Interviewer: The target is exodeoxyribonuclease III from Actinomycetota: MRLATWNVNSLKVRQERVEEWLAQVEPDIVCLQETKLADAAWPAMSFSALGYDSVHHGQGQWNGVAILSKVGLDDPVANFADGGEPDVDARVVAATCGGIRVTSVYVPNGRALDHEHYQYKLQWLDRLAGQLSDSGSADDPMVIAGDFNIAPYDDDVYDPGKFVDATHTSEPERQRITAFGDWGLHDLVRDHVGTGNVYSWWDYRRGDFHEGRGMRIDLVLATLPVAERVEWAIIDRNARKGKLPSDHAPVVVDLRD

The starting nanobody, numbered sequentially, is: EVQLVESGGGVVQPGGSLRLSCAASGFTIGDYAMYWYRQAAGIERELIAAIGTSNSTFYVDSVKGRFTISRDNSENTMYLQMNSLRAEDTGLYYCARVRYRRDELVDPNDSGSWGQGTLVTVSS

Co-folded model of the target and the binder:
Amino acid sequence: MRLATWNVNSLKVRQERVEEWLAQVEPDIVCLQETKLADAAWPAMSFSALGYDSVHHGQGQWNGVAILSKVGLDDPVANFADGGEPDVDARVVAATCGGIRVTSVYVPNGRALDHEHYQYKLQWLDRLAGQLSDSGSADDPMVIAGDFNIAPYDDDVYDPGKFVDATHTSEPERQRITAFGDWGLHDLVRDHVGTGNVYSWWDYRRGDFHEGRGMRIDLVLATLPVAERVEWAIIDRNARKGKLPSDHAPVVVDLRD
Amino acid sequence: EVQLVESGGGVVQPGGSLRLSCAASGFTIGDYAMYWYRQAAGIERELIAAIGTSNSTFYVDSVKGRFTISRDNSENTMYLQMNSLRAEDTGLYYCARVRYRRDELVDPNDSGSWGQGTLVTVSS
Repeated sequence: MRLATWNVNSLKVRQERVEEWLAQVEPDIVCLQETKLADAAWPAMSFSALGYDSVHHGQGQWNGVAILSKVGLDDPVANFADGGEPDVDARVVAATCGGIRVTSVYVPNGRALDHEHYQYKLQWLDRLAGQLSDSGSADDPMVIAGDFNIAPYDDDVYDPGKFVDATHTSEPERQRITAFGDWGLHDLVRDHVGTGNVYSWWDYRRGDFHEGRGMRIDLVLATLPVAERVEWAIIDRNARKGKLPSDHAPVVVDLRD
Repeated sequence: EVQLVESGGGVVQPGGSLRLSCAASGFTIGDYAMYWYRQAAGIERELIAAIGTSNSTFYVDSVKGRFTISRDNSENTMYLQMNSLRAEDTGLYYCARVRYRRDELVDPNDSGSWGQGTLVTVSS
């Protein structure tokens, strides 16, 4: 069983690229982020023609998350389902696929440490953690995958010295990732990639992609029942080649049956 | 002590073939996921192929159908068969090991290993 996550930075722009990648890599489950589509514009029939059931939670030109599956898609839930008010942004969707509870996330960017969006990011992560602990168990097969907008360790950025007092690398953000780990979520790529300096995002600035000036902010977090099944875990940097790529690369994990 | 030694690189014409070897010592190659990476001049090291312990494989699009990753557990060696070589395949090729996570955290002393690399040059 193959699972992937990919921030596509507008599906409207990247749909053909995504469809070509799906045909080449043949993932069974895909988490998408930054679709930038309203739900009414979600191209469900295009993905159905490729053999994927889908669920989408979107709000138009901003945000948007989805799950695609060839292995069943049951009990879809858009937004938080903790009994509170829905988040105003379309940043989380969950479904059961192939016996795994899969959650696609687009964590708030945070913008800057003194920005209100940074506090929103921290509260959003705390809300996600609360929902996880109230409704799930670390003994159940679960995956939370997506753009976390957090580089968990210093070797997840190309030059940690350039990120002092920055979003994505701040101690409060990293503490939320540590808290997911303490609850029982394993970082599948970090556990299965031999060295640091493996990135999932590079700025569009000239040379950053080719020079390796990136960050690892796209994560696949999984409970032990899933983590035990990992055959390999990679970031497909090659998916950024060609015309008009996303600024993110897809993350791919292969699971034994 | 974990060691990986790549060999089999060389100069080849476009359309030619090479077989790279990755000899492992200090661990059993069949118990780990194994990877081939390449690095062209001025470019970040990129994954090109992976093989899991059950022989599940991955290839990046640019090499799929031309390259084959394999291993021989009796010789403790991984291979990369490279066919239909192109100028863009020129670079330094590394093999890498990762470990399965069986403890709480990846140990930096056992977080995987790289070989020294073997140079492949595709030129007319």

All structures and outcomes here are predictions, with no measured affinities behind them.

What happens with T53V in the binder's CDR2?

Designer: T53 hydrogen-bonds to target E231 through its backbone. The calculation rates the mutation about level with the start, which remains the baseline. Valine keeps that bond, probably because it does not depend on the side chain.

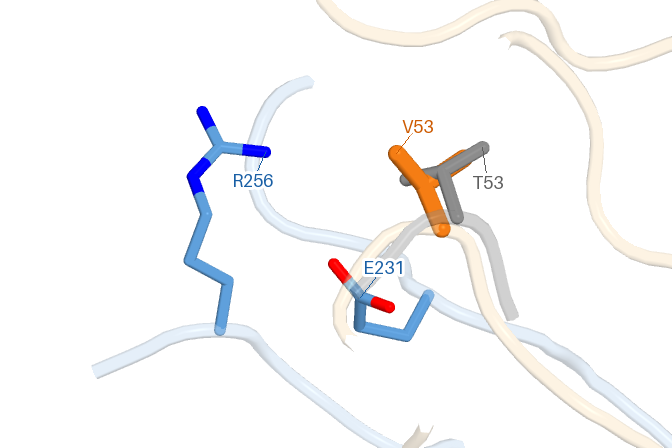
T53V near target E231 and R256, with the old side chain gray, the new one orange and target residues blue. Throughout, dashed lines are the polar contacts of just the one model drawn; the description keeps to bonds found in a majority of the models.

Interviewer: And G112H, in CDR3?

Designer: G112 only grazes target G194. Again the calculation has no real preference, so glycine stays. Histidine rests against G194 and bonds to its backbone, while binder A33 gains contact with target W232. These additions bring no clear benefit.

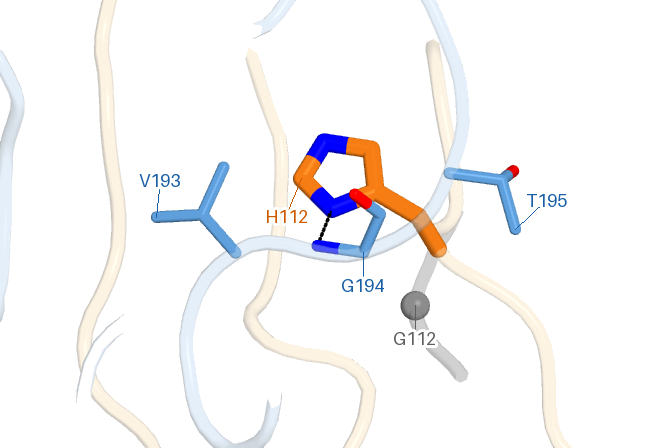
G112H beside target V193, G194 and T195.

Interviewer: What about Y35M in CDR1?

Designer: Y35 lies against target I234 and hydrogen-bonds to the backbone of H192 and A233. The mutation is disfavored and dropped. Methionine still reaches I234 but has no hydroxyl, so the missing hydrogen bonds are the likely cost.

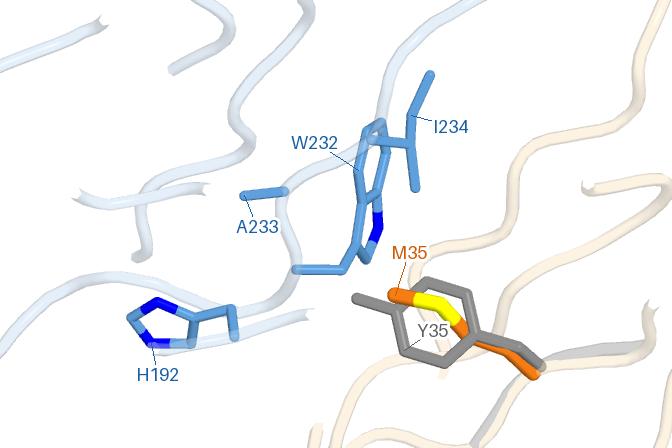
Y35M with target H192, W232, A233 and I234.

Interviewer: Suppose A33L in CDR1 comes with Y100R in CDR3.

Designer: A33 brushes target E231 and W232, and Y100 brushes target H192. The calculation strongly disfavors the pair, and the baseline stands. No reliable binding arrangement emerges. Leucine might crowd a spot suited to alanine, but this trial alone cannot separate the mutations.

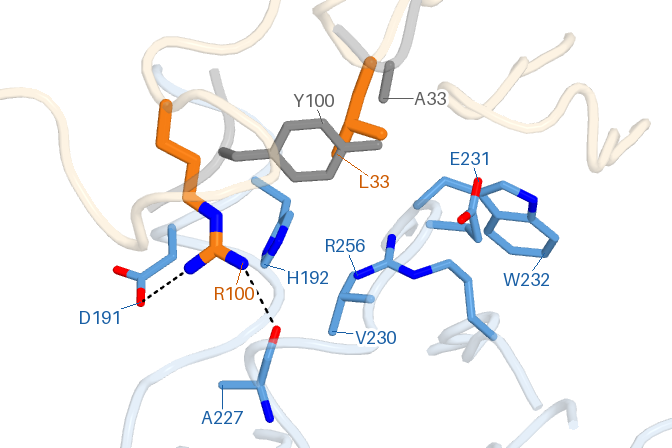
A33L and Y100R near target D191, H192, E231 and W232.

Interviewer: How does V98H in CDR3 fare?

Designer: V98 sits against target H192. Histidine is favored by the calculation and enters the baseline. It touches target D191 as well as H192, and binder A33 settles against target W232. A polar side chain may suit this polar patch.

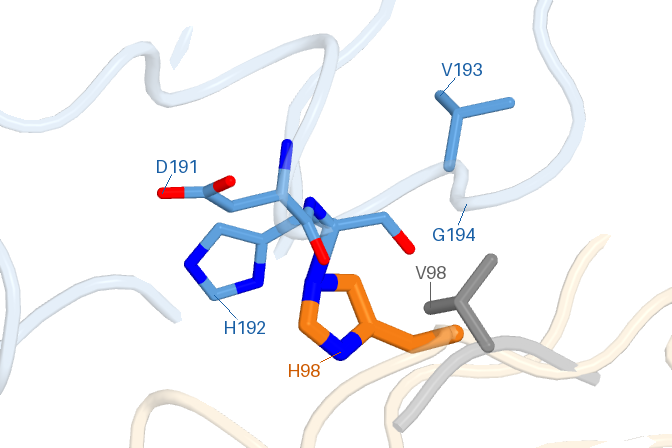
V98H beside target D191 and H192.

Interviewer: What does F58K do in CDR2?

Designer: The F58 ring contacts target V25, W232, I234 and D236. Lysine is heavily disfavored, so phenylalanine stays. The variant cannot be placed on the target with confidence. Plausibly, a flexible, charged chain is a poor substitute for a ring covering mostly hydrophobic surface.

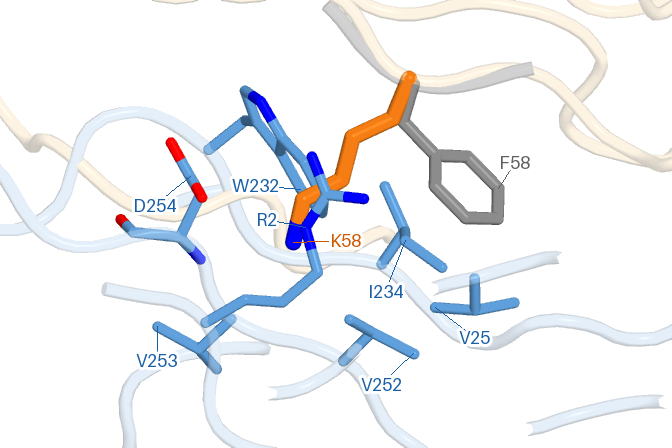
F58K laid onto the baseline's pose, with target V25, W232 and I234.

Interviewer: And H98V together with Y100R?

Designer: Binder H98 touches target D191 and H192, and Y100 now leans on D191. The calculation favors this combination, making it the baseline. V98 contacts target H192 and V193. R100 forms a salt bridge and a backbone-to-backbone hydrogen bond with target D191, and lies against D191, H192 and A227.

With valine restored, Y100R is the only difference from the start, so arginine earns the credit, perhaps for pairing its positive charge with an acidic residue. That also implicates A33L in the earlier paired trial.

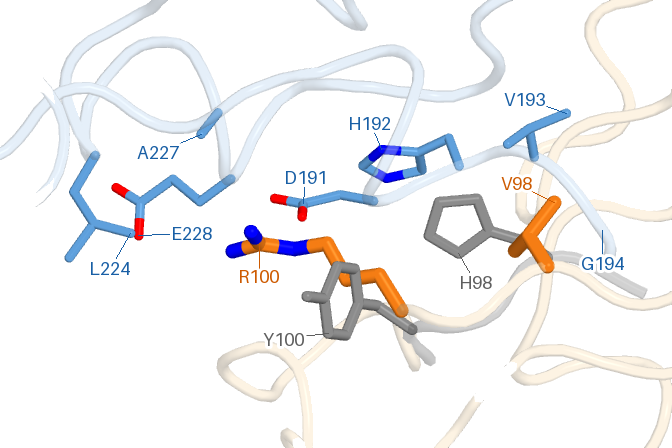
H98V and Y100R among target D191, H192, V193 and A227.

Interviewer: What if Y35W and F58W are combined?

Designer: Y35 bonds to the target backbone at H192 and A233 and touches H192, W232 and I234. F58 covers the target patch around V25, W232 and I234. This trial is strongly disfavored, and neither mutation is kept. There is no trustworthy structure to inspect. Tryptophan may be too bulky at either site or both.

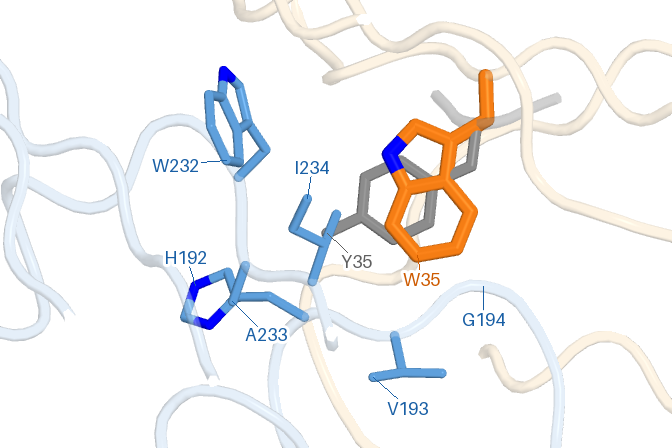
Y35W near target H192, W232, A233 and I234.

Interviewer: How about A33V with F58R?

Designer: A33 rests on target W232, which F58 also touches, along with V25, I234 and D236. The calculation disfavors the pair by a wide margin, leaving the baseline unchanged. The binder's placement is again uncertain. Charge at 58 would echo the lysine result, though extra bulk at 33 could also matter.

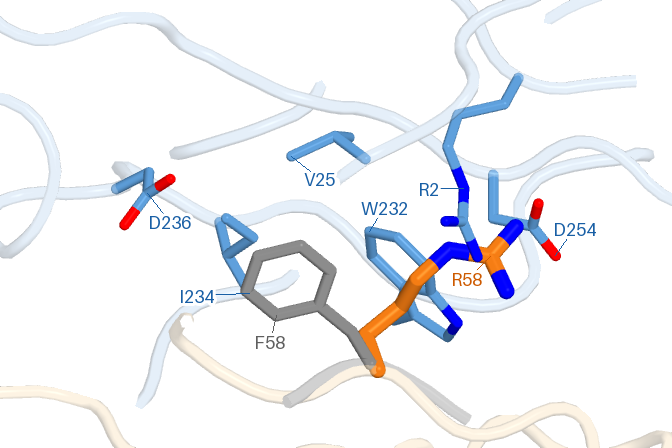
F58R laid onto the baseline's pose, with target V25, W232, I234 and D236.

Interviewer: What comes of V98Y?

Designer: V98 contacts target H192 and V193. Tyrosine is disfavored and set aside. It bonds to the backbone of target L188 and touches D191, H192 and V230, and binder R99 gains contacts too. However, hydrogen bonds disappear between binder Y35 and target H192, binder S62 and target N238, and binder R100 and target D191. Accommodating the large ring may shift the interface unhelpfully.

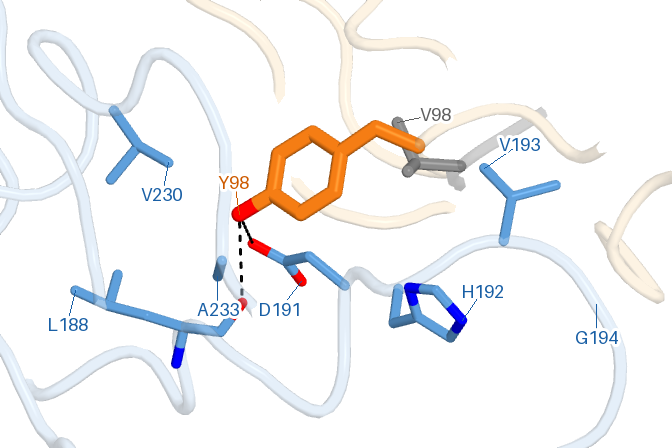
V98Y with target L188, D191, H192 and V230.

Interviewer: And V98D?

Designer: It replaces the same valine, against target H192 and V193. The calculation favors aspartate, which joins the baseline. D98 still touches H192 and now hydrogen-bonds to it. Binder R99 gains a backbone bond with H192 and contact with target D191, and binder E46 rests against target R237.

A short hydrogen-bond acceptor seems to suit that histidine. The Y35 bond to H192 and the R100 backbone bond to D191 vanish here too, so those losses alone cannot explain the tyrosine result.

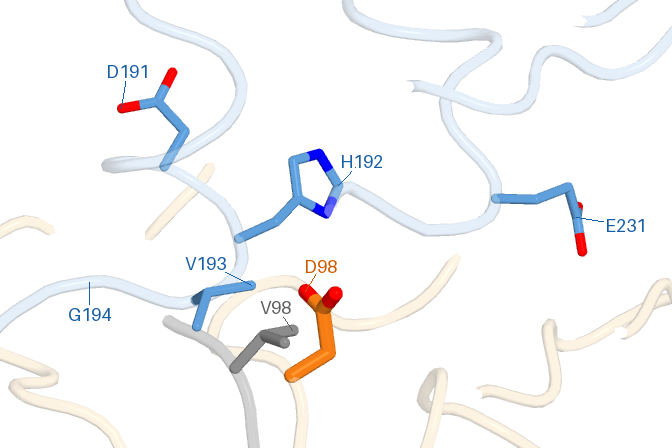
V98D beside target D191, H192 and V193.

Interviewer: What does Y35I give?

Designer: Y35 now touches target W232 and I234 and bonds to the backbone of A233. Isoleucine is disfavored by the calculation, so tyrosine remains. I35 merely skims target V193, while binder A50 loses contact with W232 and binder E46 no longer rests against target R237. The shorter, branched chain probably lacks the necessary reach, and it has no hydroxyl.

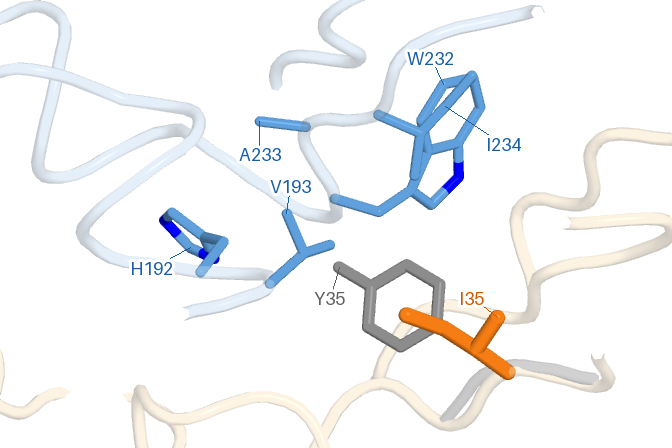
Y35I near target V193, W232, A233 and I234.

Interviewer: Take F58L with R102E, in CDR3.

Designer: F58 spans target V25, W232, I234 and D236. R102 forms a salt bridge with target E231 and lies against the similarly charged R256. The pair is sharply disfavored and discarded. Leucine retains only W232 and I234, and E102 finds no lasting partner. Binder D103 also loses its salt bridge to target R256, and binder R100 its bond to target A227. Reduced hydrophobic coverage, charge reversal near E231, or both could be responsible.

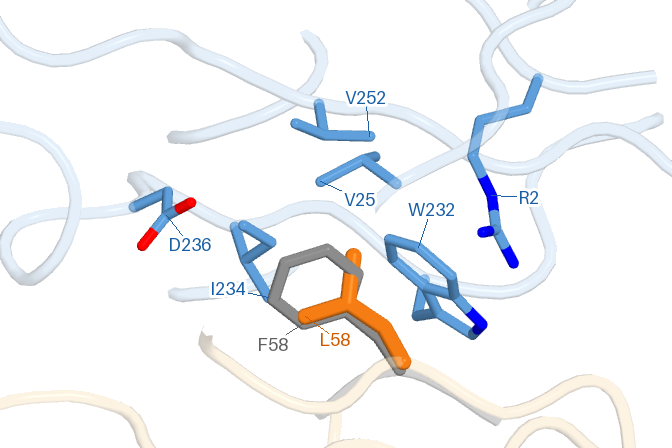
F58L with target V25, W232, I234 and D236.

Interviewer: What about Y35M alongside D98E?

Designer: Y35 engages target W232, A233 and I234, while D98 hydrogen-bonds to target H192. The calculation disfavors this trial, and the baseline holds. Glutamate preserves the H192 interactions, but methionine makes only glancing contacts, and binder R99 loses its bond to target R190. Y35M was disfavored alone, making it the likelier cause, though the longer acid may contribute.

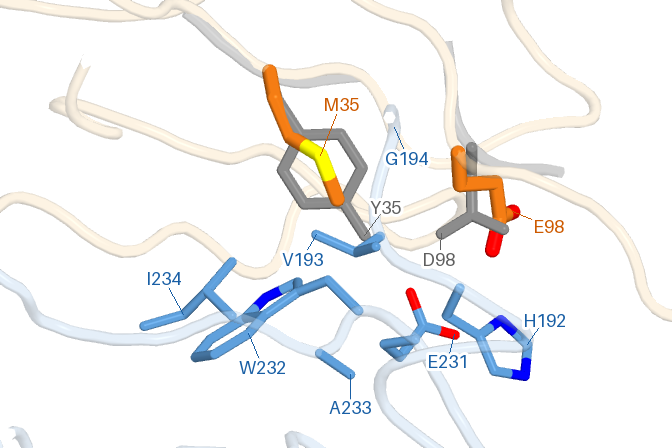
Y35M and D98E among target H192, W232, A233 and I234.

Interviewer: And S56T in CDR2, with D98R?

Designer: S56 hydrogen-bonds to target W232 and D254, and its backbone also bonds to W232. D98 bonds to target H192. Together the mutations are strongly disfavored, and neither is adopted. Threonine keeps the side-chain bonds but loses the backbone one. Arginine touches target H192 and V193 without a hydrogen bond, and binder D61 and S62 lose their backbone bonds to target N238. A long, positive chain may fit poorly at 98, but its effect is not isolated.

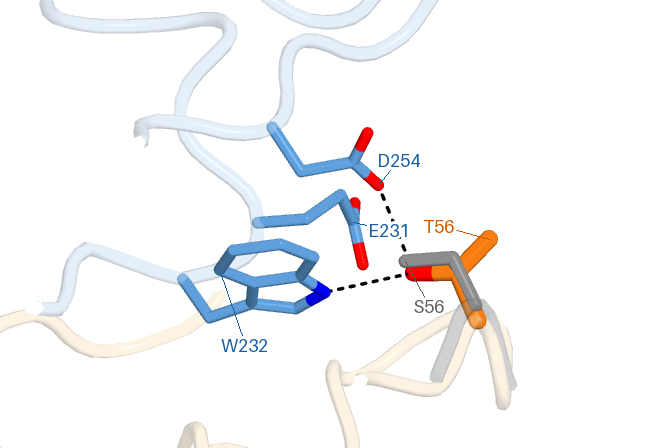
S56T beside target E231, W232 and D254.

Interviewer: Which design comes out best overall?

Designer: The one carrying V98D and Y100R, which the calculation strongly favors over the start: EVQLVESGGGVVQPGGSLRLSCAASGFTIGDYAMYWYRQAAGIERELIAAIGTSNSTFYVDSVKGRFTISRDNSENTMYLQMNSLRAEDTGLYYCARDRRRRDELVDPNDSGSWGQGTLVTVSS

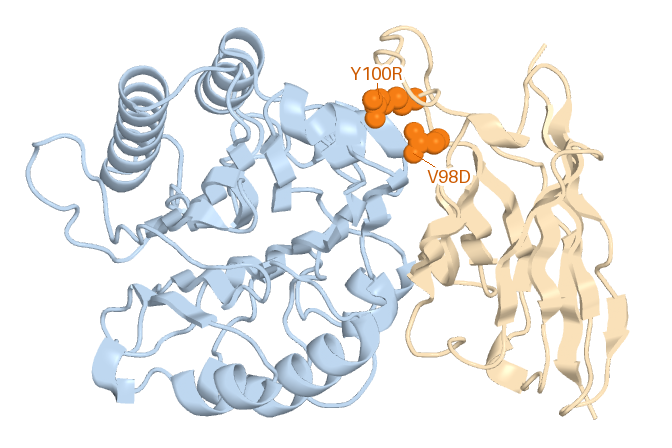
The whole complex, with the target pale blue, the binder pale orange and the V98D and Y100R side chains as orange spheres.

Interviewer: What does this target want from a binder?

Designer: The predictions favor binder Y35 and F58 over the target strand bearing W232 and I234, with tyrosine also bonding to the backbone of A233. In CDR3, they favor a short acid at 98 facing target H192, and arginine at 100. In the best design that arginine touches H192 and bonds to the backbone of target A227, so its value may extend beyond the earlier salt bridge.

Binder S56 and R102 supply modelled polar contacts, although neither is varied alone. Framework E44 and E46, never mutated, form salt bridges with the target's basic patch at R237 and K241.

The predictions argue against methionine or isoleucine at binder position 35, positive charge at 58 and tyrosine at 98. Paired trials also suggest, less firmly, keeping 33 small and 102 positive, and avoiding tryptophan at 35, a resized side chain at 58 and arginine at 98.